# Shaping a minibinder against a bacterial tRNA/rRNA methyltransferase

The target is a bacterial tRNA/rRNA methyltransferase/putative endonuclease.

Target sequence: MRLEPPRSHHISYVPFVYLLRCSDGSFYVGSTRDLEQRLTEHALGVVKGYTSKRRPVELLWSLETDRVDDAAELERQIKGWRRAKRLALVEGRLGDLRALARAGPHSEGR

Starting binder: VSHVKLSKSDREFLRRVAKAAEATDDNGDLRAEVKALIAEAEYRKDRDSDPNIKEVFDLMLLILFDLLGKVDDHLEEEARRNQ

Computed backbone of the complex, before any changes:
């Protein structure tokens, strides 16, 4: 039996960074090569337990990137944000973000 | 639910932002690069009429402002305290 390259290997490695709103109002950021599968896993409660304890979750946005490394870096940056910065993004308060960035992480909320 | 699809040009710009964000402290001209990226992100955001794409540029601006603030805070504090 000769194995042809499976057609399933055309499952695209399309990297995404994404933001979920959890049931308690918290935000979860992640990155993945398969957004639909990862969202299904969150909905079924099989991802780590963070979002599984805070279902239902709502996808707020997702963003395709060209490279896996880009998605991972964006995830890392957003994970480092305090809640105020993430809330400002959702509410579109960019002016507040300039003030927060200028104050620096150590002088901002504790 | 927003499933944002960027143009090729915007995805290439996103990669420049991600690269700047992962740069190490030995990047020398990081401050100038970040300021240039901020200006371009603001330009691209202002031109686009799609609110989902504008949100992506807001995300990039958040990353860039945070990075600029860290760089400025570090450099200016050291300069002020070393004086």
């Amino acid at each position: 039996m000769r194995l042809e390259p499976p057609r399933s290997h055309h499952i695209s490695y399309v990297p995404f960074v994404y933001l979920l709103r959890c049931s308690d109002g918290s935000f979860y950021v992640g990155s993945t090569r398969d957004l639909e599968q990862r969202l299904t896993e969150h909905a079924l409660g099989v991802v780590k337990g963070y979002t599984s304890k805070r279902r239902p979750v709502e996808l707020l946005w997702s963003l395709e990137t060209d490279r896996v490394d880009d998605a991972a870096e964006l995830e890392r940056q957003i994970k480092g944000w305090r809640r105020a910065k993430r809330l400002a993004l959702v509410e579109g308060r960019l002016g507040d973000l300039r003030a927060l960035a200028r104050a620096g992480p150590h002088s901002e909320g504790r | 639910v927003s499933h944002v699809k960027l143009s090729k040009s915007d995805r290439e710009f996103l990669r420049r932002v991600a690269k700047a964000a992962e740069a190490t402290d030995d990047n020398g001209d990081l401050r100038a690069e970040v300021k240039a990226l901020i200006a371009e992100a603001e330009y691209r955001k202002d031109r686009d009429s799609d609110p989902n794409i504008k949100e992506v540029f807001d995300l990039m601006l958040l990353i860039l402002f945070d990075l600029l603030g860290k760089v400025d805070d570090h450099l200016e504090e050291e300069a002020r305290r070393n004086q």

All structures and binding outcomes here are computed predictions, untested by experiment.

## The strand and first helix

Q: Binder Val4 pairs its backbone with target Ser62 and rests against Leu63. What does Val4Ala do?

A: Predicted affinity holds about steady, and the starting design remains the current lead. Ala4 only grazes target Ser62, so the valine's contacts appear dispensable in this setting.

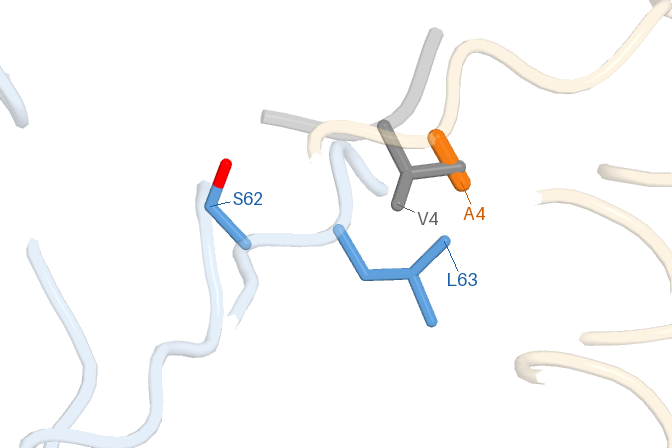
Val4Ala, with the old side chain gray, the new one orange, and target Ser62 and Leu63 blue. Only one of the repeated predictions is pictured each time, with dashes for its possible hydrogen bonds; the text counts only contacts that most of the models share.

Q: In the binder's first helix, Arg15 lies against target Arg67 and Asp70. How does Arg15His fare?

A: Predicted affinity increases greatly, making this mutant the current lead. His15 keeps both contacts and hydrogen-bonds to Asp70, while binder Val4 gains a backbone bond to target Glu64. Removing a positive charge beside target Arg67 probably helps too.

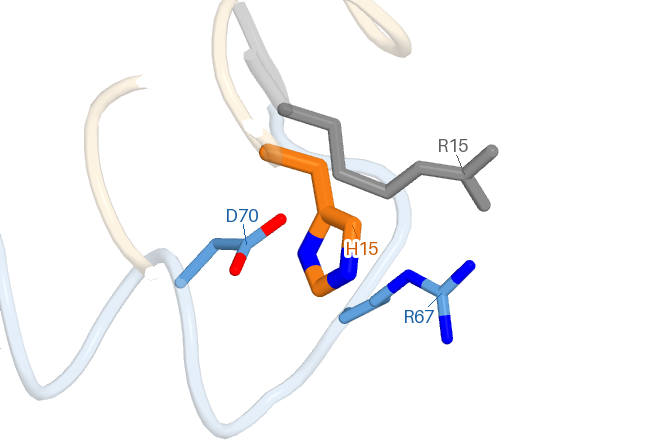
Arg15His beside target Arg67 and Asp70.

## The third helix and its flanking contacts

Q: Leu59, in the binder's third helix, nestles against target Ile78 and Trp81. What follows from Leu59Phe?

A: A large decrease in predicted affinity. Phe59 touches target Trp61 and Ile78 but leaves Trp81, and binder Ser2 and His3 lose their hydrogen bonds to target Ser62. The rigid ring may fit only at the strand's expense.

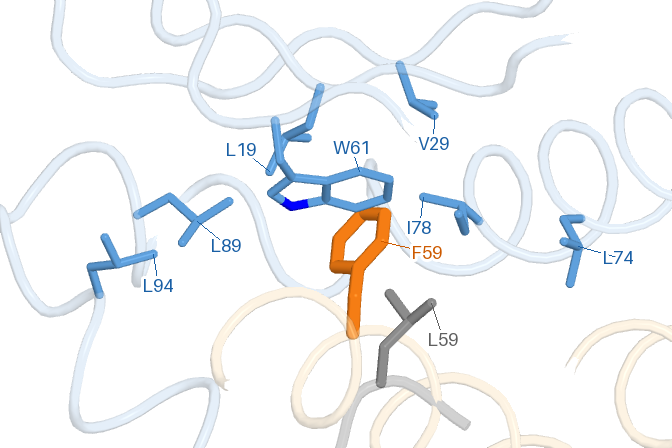
Leu59Phe among target residues including Trp61, Leu74 and Ile78.

Q: Binder His15 bonds to target Asp70, and binder Phe65 leans on target Arg102. What about His15Ile/Phe65Met?

A: Predicted affinity decreases sharply, and no reliable bound structure emerges. Isoleucine cannot make histidine's hydrogen bond, a plausible cause, though neither substitution is tested alone.

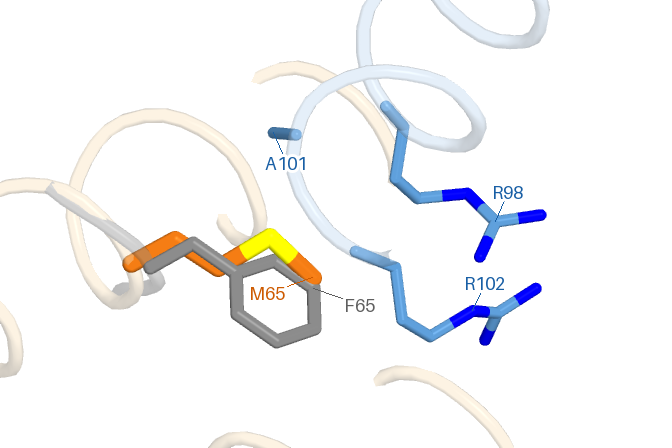
Phe65Met laid onto the earlier design's pose, near target Arg98, Ala101 and Arg102.

Q: The binder's terminal Val1 touches target Leu59, while its Leu62 meets target Leu94, Leu97 and Arg98. How does Val1Phe/Leu62Lys compare?

A: This mutant shows a large decrease in predicted affinity and cannot be placed with confidence. A charged lysine among leucines could be costly, but the phenylalanine may contribute.

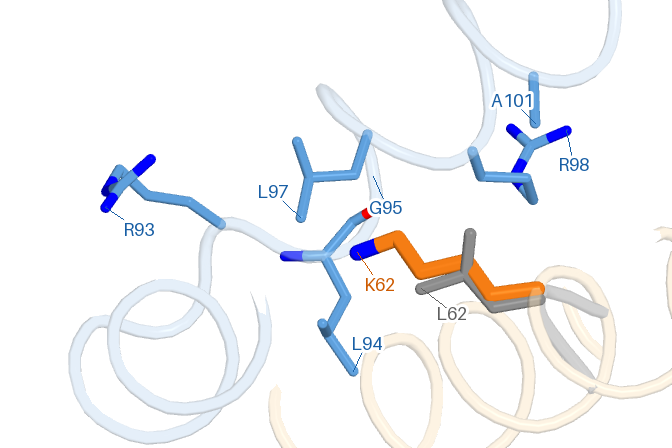
Leu62Lys superimposed on the earlier design's pose, near target Leu94, Leu97 and Arg98.

Q: Binder loop residue Leu6 contacts target Leu63. In the third helix, binder Asp58 touches target Leu94, bonds to the Gly95 backbone and forms a salt bridge with Arg98. What does Leu6Glu/Asp58Pro bring?

A: Predicted affinity decreases steeply, leaving the binding arrangement uncertain. Glutamate puts charge at a hydrophobic contact, while proline removes a charged partner and may distort the helix. Either could be responsible.

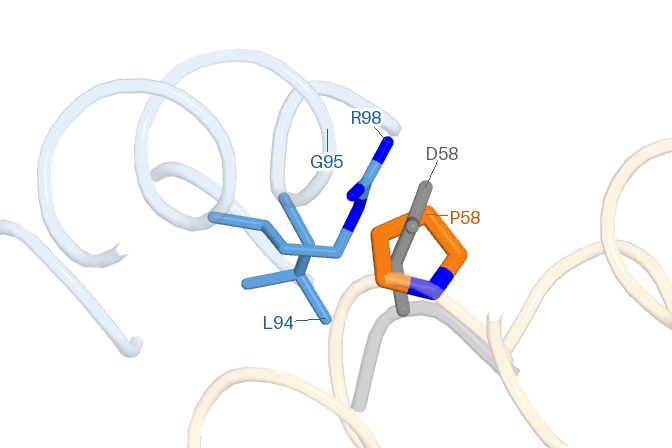
Asp58Pro overlaid on the earlier design's pose, beside target Leu94, Gly95 and Arg98.

Q: Binder Leu59 contacts target Ile78 and Trp81, and binder Leu62 contacts target Leu94, Leu97 and Arg98. What happens with Leu59Trp/Leu62Tyr?

A: Predicted affinity decreases greatly. Trp59 additionally reaches target Leu19, Trp61 and Leu89, and Tyr62 lies against target Trp81 and Leu97. However, the binder shifts, and its Val4 loses target Leu63 and Glu64. The added bulk seems to pull the strand out of place.

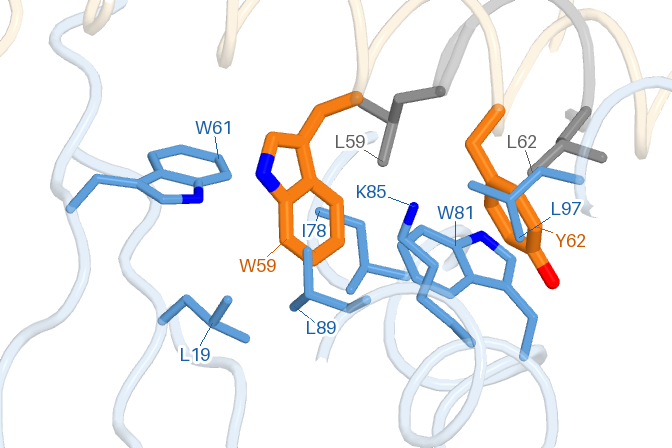
Leu59Trp/Leu62Tyr amid target residues including Trp61, Ile78, Trp81 and Leu97.

Q: With binder His15 bonded to target Asp70, and binder Leu59 against target Ile78 and Trp81, where does His15Tyr/Leu59Val land?

A: Far below the current lead in predicted affinity, without a dependable pose. Tyrosine may be too large to reproduce histidine's bond, and valine too short for leucine's pocket, but their effects cannot be separated.

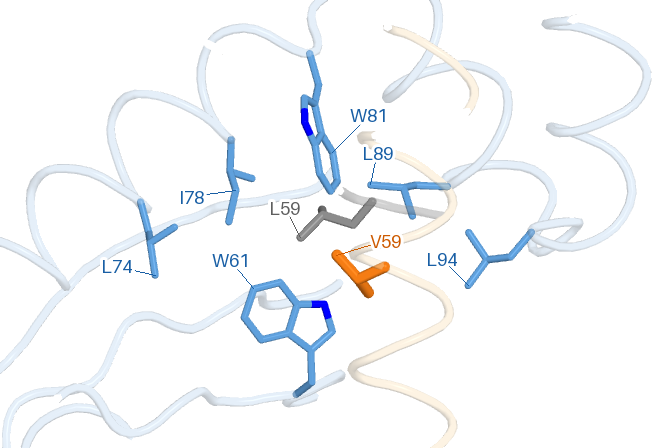
Leu59Val near target Trp61, Leu74, Ile78 and Trp81.

## Around the target's loop and helices

Q: Binder Ser2 pairs with the backbone of target Leu60 and Ser62. The binder's third-helix Glu55 touches target Gly92 and Leu94 and bonds to the backbone of Arg93 and Leu94. What does Ser2Thr/Glu55Asn do?

A: Predicted affinity increases, and this mutant becomes the current lead. Thr2 keeps the pairing and adds contact with target Trp61. Asn55 retains glutamate's contacts and also bonds to the backbone of target Leu89, probably because its amide can donate a hydrogen bond as well as accept one. Either gain could matter.

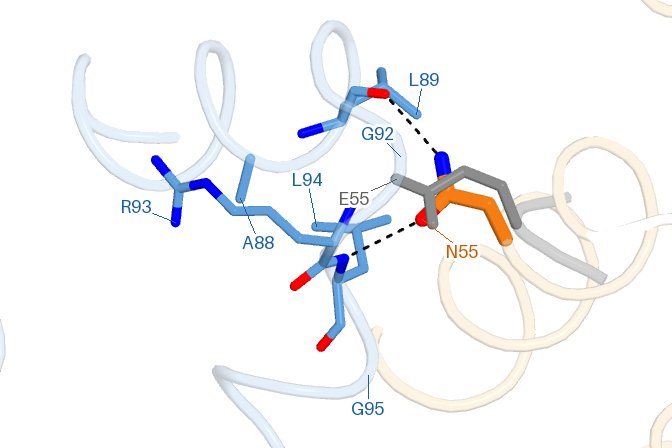
Glu55Asn beside target Leu89, Gly92, Arg93 and Leu94.

Q: Glu22, in the binder's first helix, only brushes target Glu73. What is the effect of Glu22Ala?

A: Predicted affinity is essentially unchanged, so the current lead stays. Ala22 makes equally faint contact, suggesting that any repulsion between the glutamates costs little.

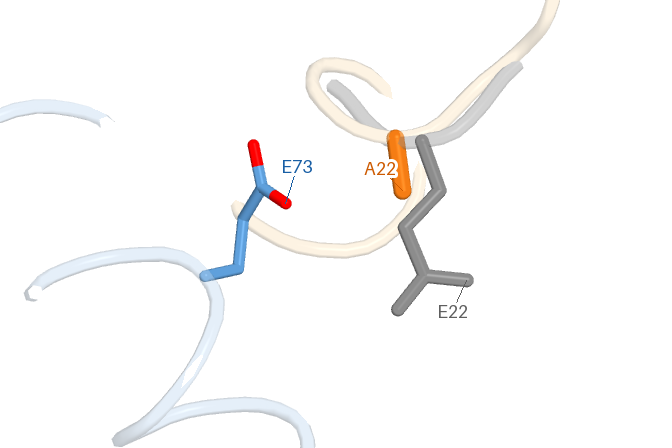
Glu22Ala beside target Glu73.

Q: Binder Leu62 now rests on target Leu94 and Arg98, and its neighbour Ile63 on target Gln77. How does Leu62Ala/Ile63Tyr fare?

A: There is a large decrease in predicted affinity. Tyr63 keeps the Gln77 contact and hydrogen-bonds to target Glu73, but Ala62 scarcely reaches the target. Lost hydrophobic packing may outweigh the new bond, although the tyrosine could carry its own cost.

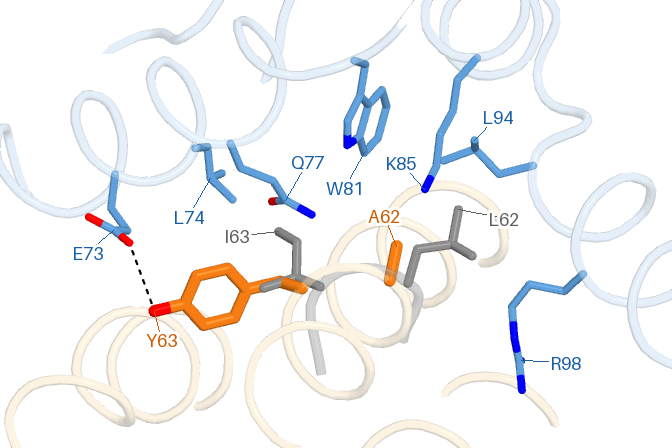
Leu62Ala/Ile63Tyr with target Glu73, Gln77, Trp81, Leu94 and Arg98.

Q: Binder Val4 pairs with target Ser62 and Glu64 and touches Leu63, while binder His15 now bonds to both Arg67 and Asp70 on the target. What comes of Val4Thr/His15Met?

A: Predicted affinity decreases sharply, with no trustworthy model of the complex. Methionine lacks histidine's polar ring, which may explain this, though threonine also brings a hydroxyl to a nonpolar contact.

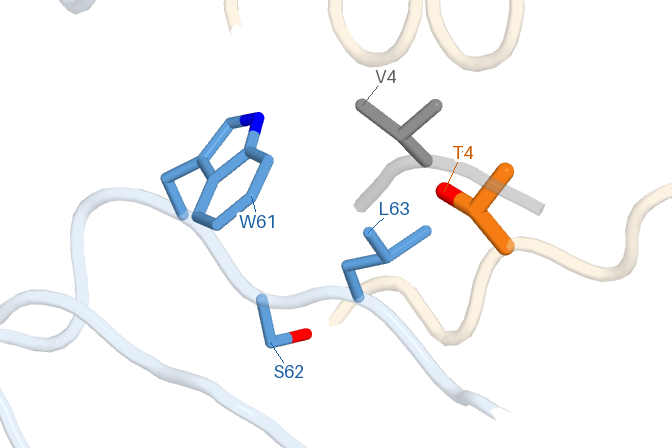
Val4Thr alongside target Trp61, Ser62 and Leu63.

Q: Binder Glu22 still lies at the edge of target Glu73's reach. What about Glu22His?

A: Predicted affinity stays level, and the substitution is not kept. His22 hydrogen-bonds to Glu73, while binder Asp58 loses its packing against target Arg98. The new bond may be worth little in competition with water.

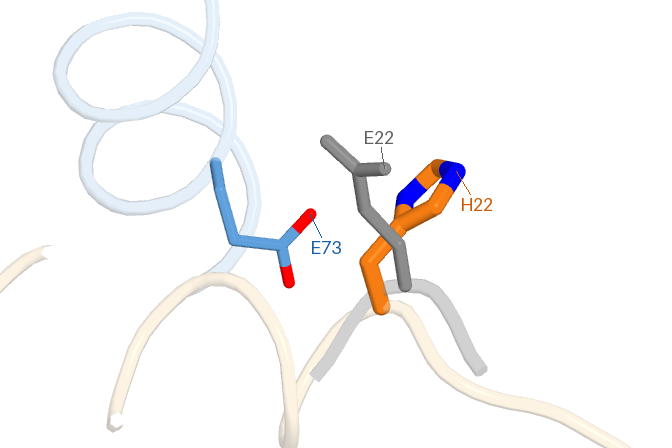
Glu22His next to target Glu73.

Q: Binder loop residue Asp26 has no lasting target contact, and binder Phe65 now just skims target Arg98. How does Asp26Tyr/Phe65Asp compare?

A: Predicted affinity increases, and both substitutions enter the current lead. Asp65 forms a salt bridge with Arg98, while binder Asp58 gives up its own. Tyr26 makes no steady contact either, so the new charge pair is the likelier cause, though no mutant isolates it.

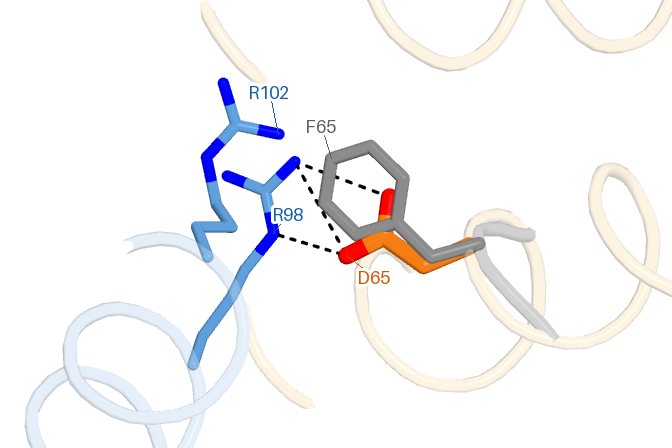
Phe65Asp near target Arg98 and Arg102.

Q: In the binder's strand, His3 hydrogen-bonds to target Ser62, while binder Asn55 bonds to the target backbone at Leu89, Arg93 and Leu94. What does His3Ile/Asn55Met do?

A: It decreases predicted affinity. Ile3 hardly meets Ser62, and Met55 lies against target Trp61, Leu89, Gly92 and Leu94 without the hydrogen bonds. Nonpolar contact apparently fails to repay the bonds lost across the two sites.

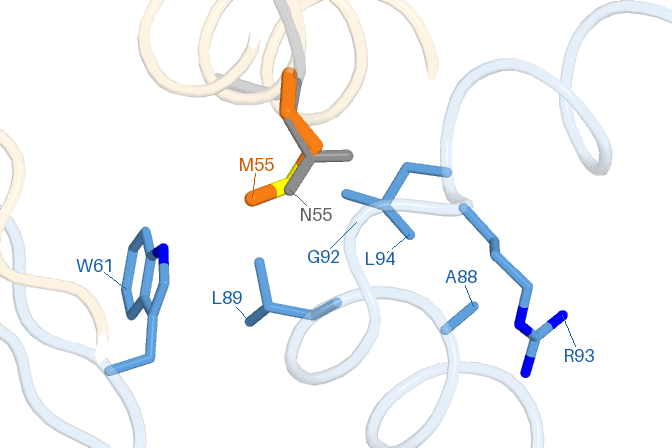
Asn55Met among target Trp61, Leu89, Gly92, Arg93 and Leu94.

Q: The binder's first-helix Glu12 grazes target Asp66, and its Asp58 touches target Leu94 and bonds to the Gly95 backbone. What follows from Glu12His/Asp58Asn?

A: No clear change in predicted affinity, so the current lead stands. His12 remains peripheral, and Asn58 keeps the packing but loses the bond. With binder Asp65 now paired to target Arg98, a charge at position 58 may be unnecessary.

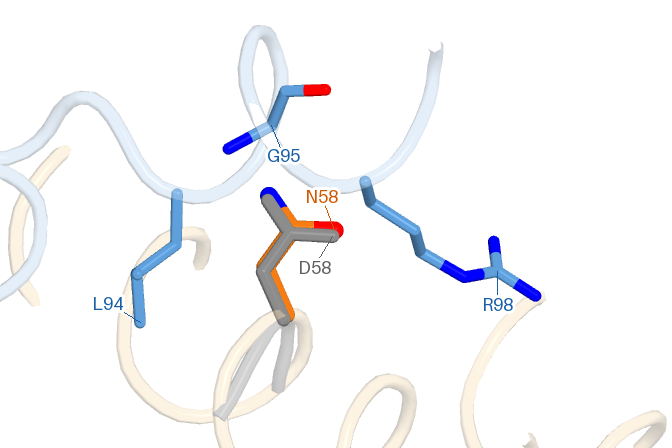
Asp58Asn beside target Leu94, Gly95 and Arg98.

Q: Binder Leu59 sits against target Trp61, Ile78 and Trp81, and binder Leu62 against target Leu94 and Arg98. How does Leu59Met/Leu62Ile fare?

A: Predicted affinity is about the same, and the leucines stay. Met59 contacts target Leu74, Trp81 and Leu94, while Ile62 keeps leucine's partners and adds target Trp81 and Lys85. This surface seems to tolerate nonpolar side chains of roughly leucine's size.

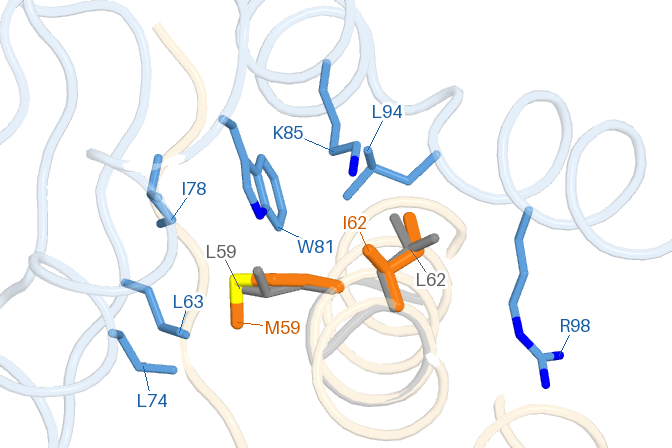
Leu59Met/Leu62Ile with target Leu74, Trp81, Lys85, Leu94 and Arg98.

## The whole interface

The best design carries Ser2Thr/Arg15His/Asp26Tyr/Glu55Asn/Phe65Asp. Its predicted affinity is far above that of the start, and its interface is modelled with confidence.

Best design: VTHVKLSKSDREFLHRVAKAAEATDYNGDLRAEVKALIAEAEYRKDRDSDPNIKNVFDLMLLILDDLLGKVDDHLEEEARRNQ

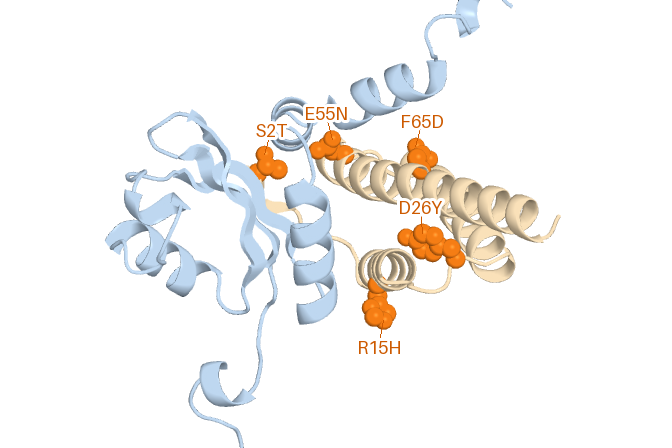
The final complex, with the target pale blue, the binder pale orange, and side chains that differ from the start as orange spheres.

The predictions favor a binder whose strand, at positions 2 to 4, pairs with the backbone of target Leu60, Ser62 and Glu64. In the first helix they favor histidine at 15, hydrogen-bonded to target Arg67 and Asp70. This is the only gain traced to a single substitution, and every mutant replacing that histidine fares far worse, though each carries a second change.

In the binder's third helix, they favor medium-sized nonpolar side chains at 59 and 62, facing the surface around target Ile78, Trp81 and Leu94. Polar residues flank this core: asparagine at 55 for the target backbone and aspartate at 65 for target Arg98, each supported only as part of a double substitution. Binder positions 12 and 22 appear permissive.

The predictions argue against aromatic rings at binder position 59. Less directly, the paired substitutions warn against charge or a large size change at 62, proline at 58, and exchanging the hydrogen bonds at 3 and 55 for nonpolar contact.